# Designing a minibinder for a DUF1573 protein

The target is a DUF1573 domain-containing protein from Bacteroidota.

Target sequence: MKQFFAACALMLGIVSMSVAQEVVTGPSISLDKDVHDYGTIQQGANGACEFTVTNSGTEPLIISRCKGSCGCTVPQCEKSPIAPGNTSAITVKYDTKRIGPINKSVTITSNASNEPTKVIRIKGKVEASDLGNSGGIPVKQPAAGAPTTGKQ

Starting binder: GSTYYYDDGDVSLYVETKNDITNVYFNYDDPSIDVRYEDNGEVYARVLPSEDYEFIEIYLDEKGYVNIDIDSFKIKSIKIYKEDGKVYVDVEKN

Predicted structure:
Amino acid sequence: MKQFFAACALMLGIVSMSVAQEVVTGPSISLDKDVHDYGTIQQGANGACEFTVTNSGTEPLIISRCKGSCGCTVPQCEKSPIAPGNTSAITVKYDTKRIGPINKSVTITSNASNEPTKVIRIKGKVEASDLGNSGGIPVKQPAAGAPTTGKQ
Amino acid sequence: GSTYYYDDGDVSLYVETKNDITNVYFNYDDPSIDVRYEDNGEVYARVLPSEDYEFIEIYLDEKGYVNIDIDSFKIKSIKIYKEDGKVYVDVEKN
């Protein structure tokens, strides 16, 4: 019986590439999705969406911070430890007064061994309906002699 | 039509021109400023959320620039204008 199976085993890079699955030890973060797509929504629509976090590890997962890429993107993250196998929700709210494309991110910082800094994204488009239909106010040149600049 | 989009995280500008109507959507963190240039030369504007400001003035100056003066902690005034089919936004900070 030959360890030269080894000969084949010089191809053992193949066997070694089947190298034992890494045992996930410690906290491990897993998301149901990395991107939420709002599609096309109207100005003022509900900008809330949800990401489901799973602790796929063997120790409690603690999310220490969630930060949006702008003030227009506000995450809410549970700070309580997430027990192994348990889930928690991250709620993200986008400011849908902002017309145009949505392309924003949320950075999740945790004690996860696999991904201590995780980035998720939101995308979509907000379309105007109010200003296009008469939502704005006519802008006029001021009458002569009347100041028009805001005082403080 | 045509579109233009700029976004650096804090500031965004989205410009859409269709049928010679230009819509300008400017956002600077707190206020959203919307301006519409009609094909007949009329101009419409608004500030959102308007109820957060004690003072909002919107007018055209002698150059035809839209001026927005508000009592924001960050922004003293905003000037929006369209020249040669392009939209420009100038912000004066406090």

All structures and outcomes here are computed rather than measured, with effects on binding predicted by scoring modelled interfaces.

## Round 1

What happens when the binder takes two acidic replacements, p.Ser12Glu and p.Ser50Asp? It scores above the start and becomes the reference, the design that further replacements build on.

On strand 2, Ser12 hydrogen-bonds to target Arg98, whereas the longer, charged Glu12 forms salt bridges with both Arg98 and Lys104. Loop position 50 has no lasting contact either way. Charge pairing probably explains the gain, though the replacements are not tested separately.

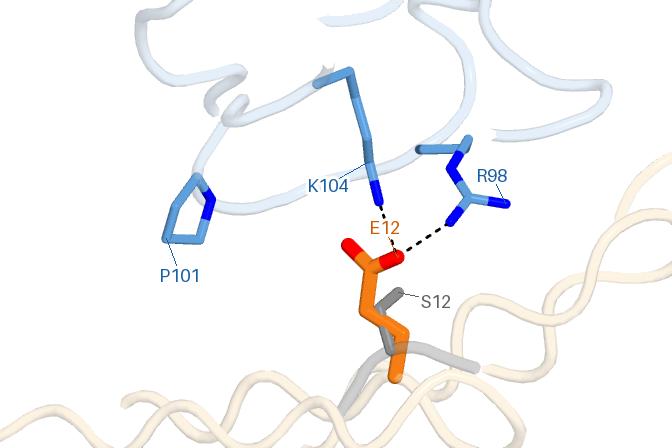
The p.Ser12Glu site, with the old side chain gray, the new one orange, and target Arg98, Pro101 and Lys104 blue. Only one of the repeated predictions is pictured each time, with dashes for its possible hydrogen bonds; some don't hold up in repeat predictions, and the text doesn't count them.

## Round 2

How do p.Glu62Arg and p.Asp69Leu fare? The variant scores far below the reference and cannot be placed reliably on the target.

The binder's loop residue Glu62 only grazes target Gln141, and Asp69 on strand 7 has no stable partner, so the contacts leave this drop unexplained.

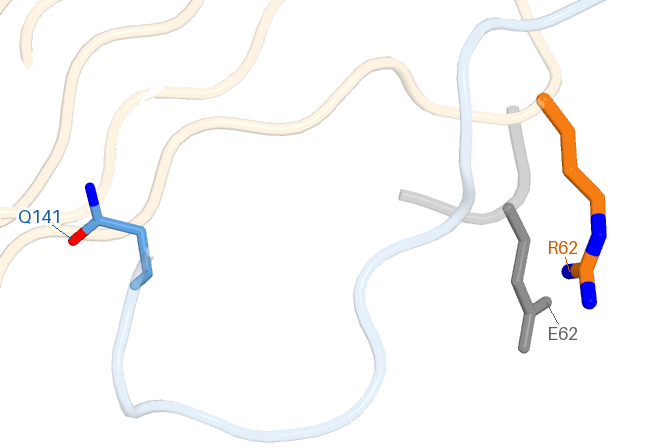
The p.Glu62Arg site beside target Gln141.

## Round 3

What about two loop replacements, p.Asp29Lys and p.Glu62Asp? By the model, binding becomes far less likely.

Binder Asp29 forms a salt bridge with target Arg98, which lysine could turn into repulsion. Shortening Glu62 alters only a marginal contact with target Gln141, but it may contribute too.

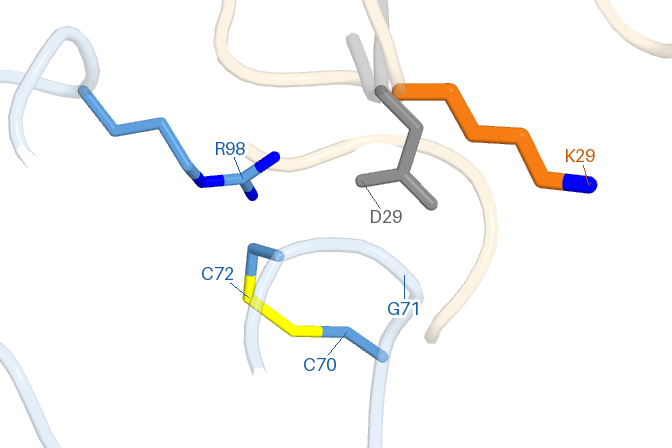
The p.Asp29Lys site with target Cys70, Gly71, Cys72 and Arg98.

## Round 4

Where do p.Glu16Gly and p.Ile58Gln leave the design? It lands far below the reference.

Ile58 on strand 6 rests against target Val139, a hydrophobic pairing that polar glutamine would suit poorly. Glu16 only brushes target Lys125, although a flexible glycine could loosen the binder's second strand.

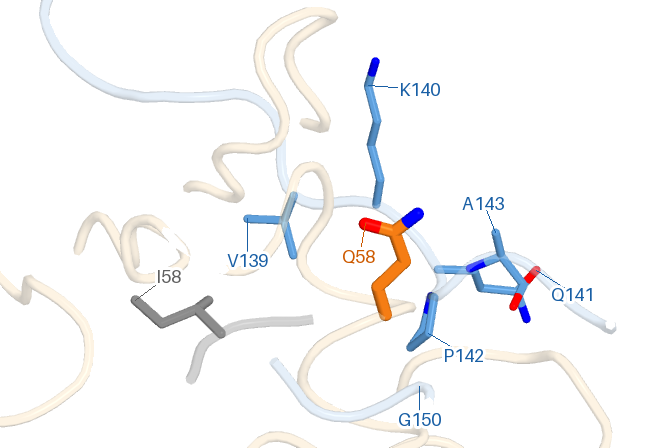
The p.Ile58Gln variant overlaid on the reference pose, near target Val139, Lys140 and Gln141.

## Round 5

What follows from p.Asn27Asp and p.Ile56Val? The design is far more likely to bind, by the model, and both replacements enter the reference.

Asn27 on strand 3 hydrogen-bonds with target Arg98 and the Ile99 backbone. Aspartate, similar in size but charged, forms salt bridges to Arg98 and Lys104 and touches Cys70. Val56, in a binder loop, gains only a faint contact with target Gly150 and Lys151, so the new charge seems the likelier cause.

The pose also shifts. Binder Tyr25 and Ser32 gain hydrogen bonds to the target backbone at Ile99 and Gly71 respectively, while binder Asp7 loses its bridge to Lys104 and Glu12 its bridge to Arg98.

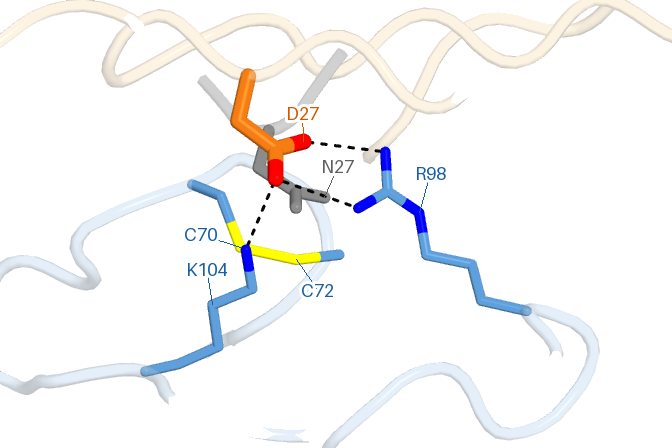
The p.Asn27Asp site with target Cys70, Cys72, Arg98 and Lys104, the old binder overlaid on the new pose.

## Round 6

How does the model judge p.Asp29Gly with p.Asp34Tyr? The pair scores far below the reference.

In the shifted pose, binder Asp29 makes a backbone hydrogen bond with target Gly71, and Asp34 on strand 4 pairs with target Arg98. Tyrosine removes that charge pairing, and glycine may slacken the loop; either could matter.

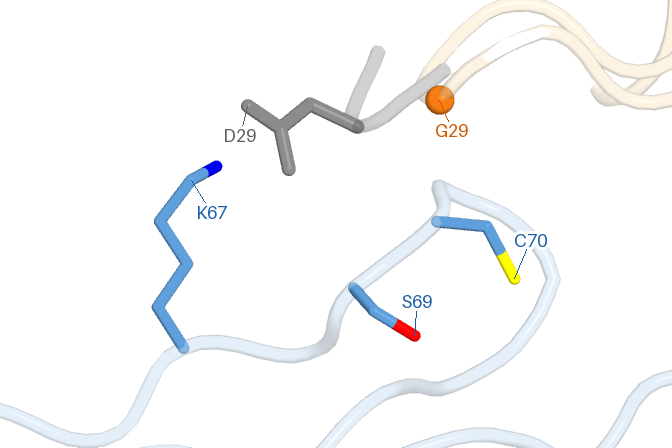
The p.Asp29Gly site with target Lys67, Ser69 and Cys70.

## Round 7

What do p.Asp27Leu and p.Leu60Val bring? Predicted binding is much less likely.

Leucine cannot reproduce the salt bridges from Asp27 to target Arg98 and Lys104. Leu60 on strand 6 lies against target Val139, Lys140 and Gln141, sharing a backbone hydrogen bond with Lys140, and the shorter valine may cover that stretch less well.

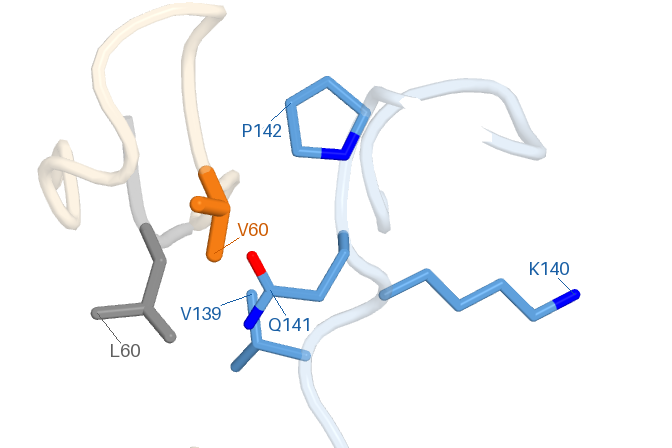
The p.Leu60Val site along target Val139 to Pro142.

## Round 8

And if the loops receive p.Asp30Glu and p.Pro49Asn? The score falls far below that of the reference.

Binder Asp30 forms a salt bridge with target Lys67, and Pro49 nestles against target Gly71 and Val74. Glutamate keeps the charge but changes its reach, while asparagine gives up a rigid, nonpolar ring. Either might disturb the fit.

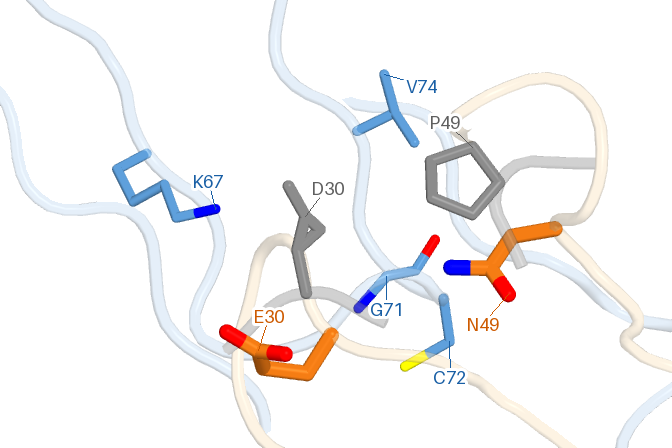
The p.Pro49Asn and p.Asp30Glu sites overlaid on the reference pose, with target Lys67, Gly71, Cys72 and Val74.

## Round 9

What is the effect of p.Arg36Ser and p.Val66Met? The model finds this variant far less likely to bind.

Arg36 on strand 4 hydrogen-bonds to target Ser134 and the Gly135 backbone, probably beyond serine's reach. Val66 on strand 7 has no persistent target contact, though methionine might crowd its neighbours.

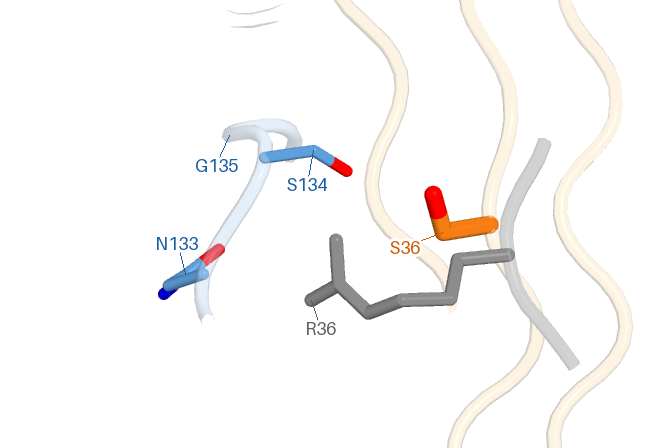
The p.Arg36Ser variant on the reference pose, with target Asn133, Ser134 and Gly135.

## Round 10

How do p.Leu48Lys and p.Tyr59Trp compare with the reference? They score far below it.

Leu48 on strand 5 sits against target Cys72 and Asp95, and Tyr59 on strand 6 against target Pro142. Lysine could in principle pair with Asp95, but lost nonpolar packing or tryptophan's bulk may outweigh any benefit.

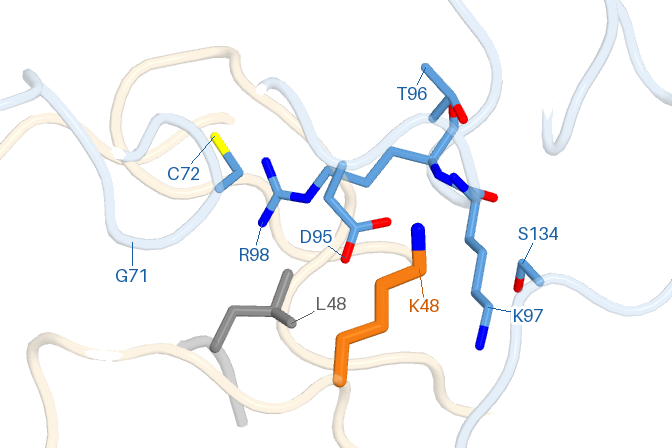
The p.Leu48Lys variant on the reference pose, near target Cys72, Asp95, Lys97 and Arg98.

## Round 11

What comes of p.Asp34Gly with p.Leu60Pro? Binding is far less likely, according to the model.

Glycine removes a salt bridge to target Arg98. Proline lacks an amide hydrogen and tends to distort strands, so it plausibly upsets the backbone pairing between binder position 60 and target Lys140.

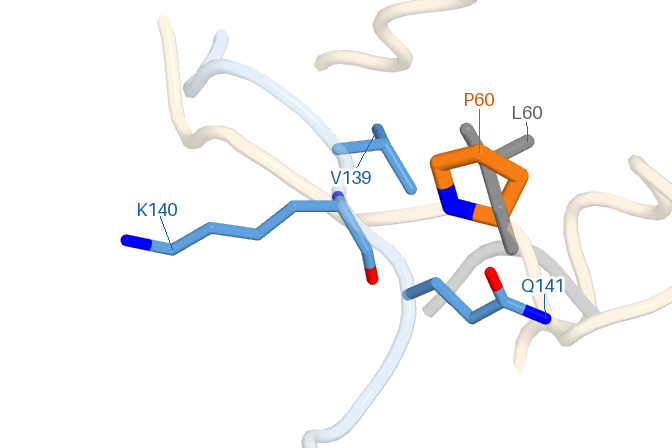
The p.Leu60Pro variant on the reference pose, with target Val139, Lys140 and Gln141.

## Round 12

Where do p.Ile33Gln and p.Val56Asp place the binder? It scores far below the reference.

Ile33 on strand 4 only skims target Arg98, as Val56 does target Gly150 and Lys151, so the contacts explain little. Making two hydrophobic residues polar may instead unsettle the binder's own fold.

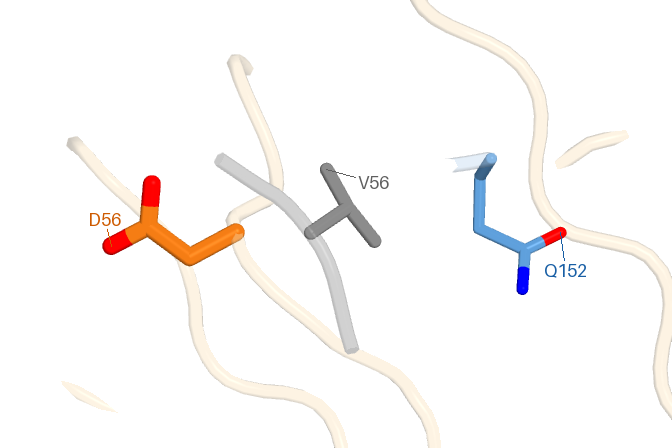
The p.Val56Asp variant on the reference pose, near target Gln152.

## Round 13

What if the replacements are p.Asp34Arg and p.Leu60Phe? The modelled chance of binding drops steeply.

Arginine puts a like charge where Asp34 pairs with target Arg98, and phenylalanine may fit awkwardly along target Val139 to Gln141. Each substitute tried at binder position 34 or 60 accompanies a large loss, though always alongside another change.

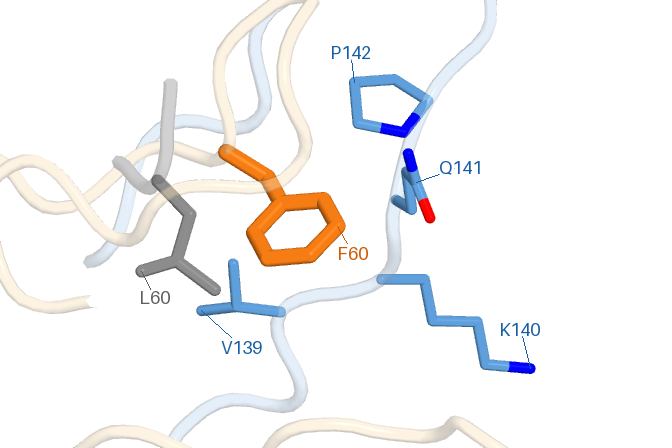
The p.Leu60Phe site along target Val139 to Pro142.

## Round 14

How does the design respond to p.Glu12Ser and p.Asp29Pro? It ends up far below the reference.

Returning to serine forfeits the salt bridge from Glu12 to target Lys104. Proline may reshape the loop where Asp29 bonds with the backbone of target Gly71, but this round cannot separate the two effects.

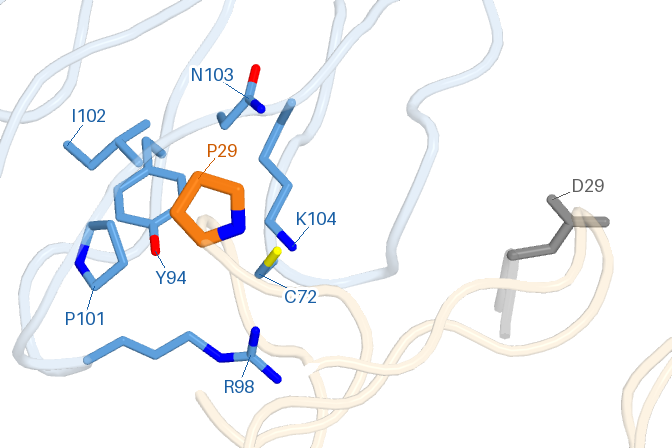
The p.Asp29Pro variant on the reference pose, with target residues including Cys72, Arg98 and Lys104.

## Round 15

What do p.Tyr44Ile and p.Glu54Ser do? They make binding far less likely, by the model.

Tyr44 on strand 5 covers target Ile137 and Pro138, and isoleucine may be a poor stand-in for its broad ring. The binder's loop residue Glu54 bonds to target Lys151 through its backbone, which serine could in principle still do.

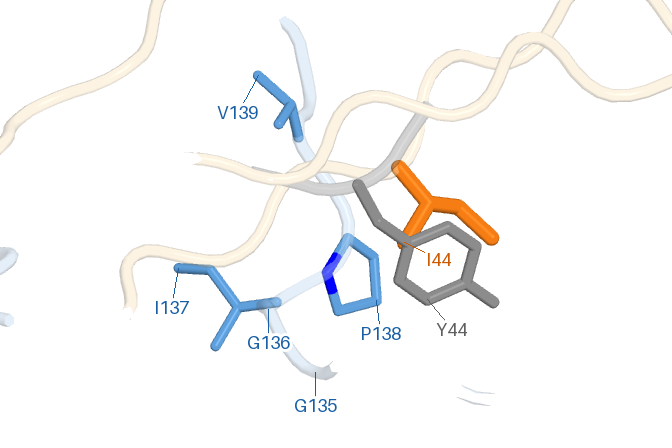
The p.Tyr44Ile variant on the reference pose, along target Gly135 to Val139.

## Round 16

What happens when p.Asp29Pro comes with p.Pro31Leu? The design scores above the reference, and both replacements are kept.

Pro29 now leans on target Lys67, and the backbone bond with target Gly71 passes from binder position 29 to Leu31, where proline had no steady contact. Unlike proline, leucine has an amide hydrogen to offer, which may permit this. Binder Asp30 gains hydrogen bonds to the backbone of target Gly68, while those from Arg36 to target Ser134 and from Glu54 to target Lys151 disappear.

Proline is thus tolerated at position 29, suggesting that round 14 suffers from losing Glu12 or from keeping Pro31 so near a second proline.

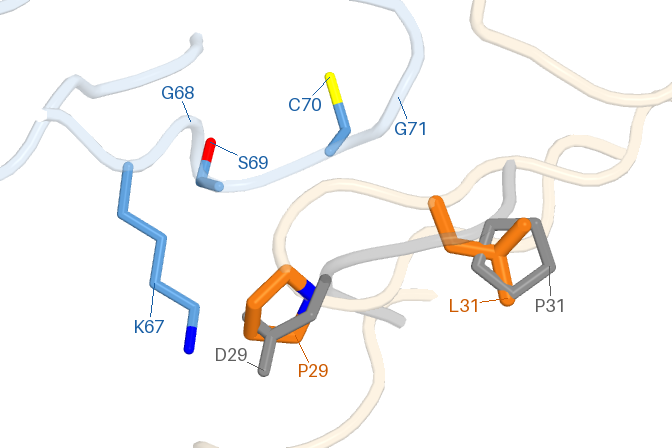
The p.Asp29Pro and p.Pro31Leu sites along target Lys67 to Gly71.

## What the target asks of a binder

Round 16 gives the best design, which scores far above the start and has a confidently predicted interface. It carries p.Ser12Glu, p.Asn27Asp, p.Asp29Pro, p.Pro31Leu, p.Ser50Asp and p.Ile56Val.

Final binder: GSTYYYDDGDVELYVETKNDITNVYFDYPDLSIDVRYEDNGEVYARVLPDEDYEFVEIYLDEKGYVNIDIDSFKIKSIKIYKEDGKVYVDVEKN

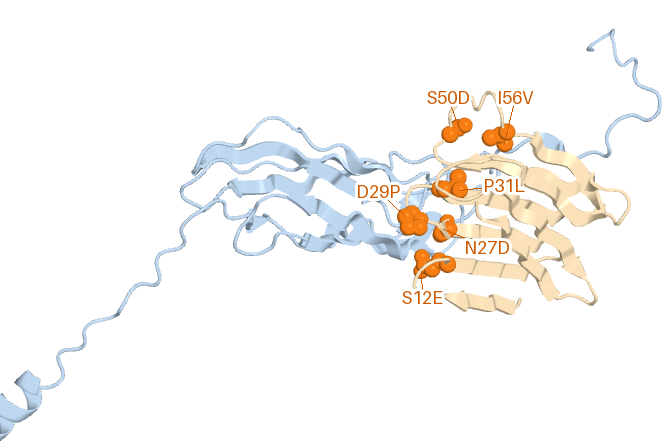
The whole final complex, with the target pale blue, the binder pale orange and side chains changed from the start as orange spheres.

The predictions favor acidic side chains at binder positions 12, 27 and 34, facing target Arg98 and Lys104. Nearby, they favor Pro29 together with Leu31, in a segment that hydrogen-bonds to the target backbone at Gly68, Gly71 and Cys72.

They also favor keeping the backbone pairing of binder Val43, Ala45 and Leu60 with target Val139, Ile137 and Lys140, flanked by the binder's aromatic Tyr44 and Tyr59 and aliphatic Ile58. Binder Leu48 and Pro49 add nonpolar packing, while the long Arg36 and Arg46 reach target Gly135 and Asp95.

Since replacements come in pairs, rules for single positions remain inferences. The predictions argue against removing or reversing those three acidic charges, putting glycine or proline into the strands tested, resizing Leu60, and making hydrophobic binder positions polar, even where they hardly meet the target.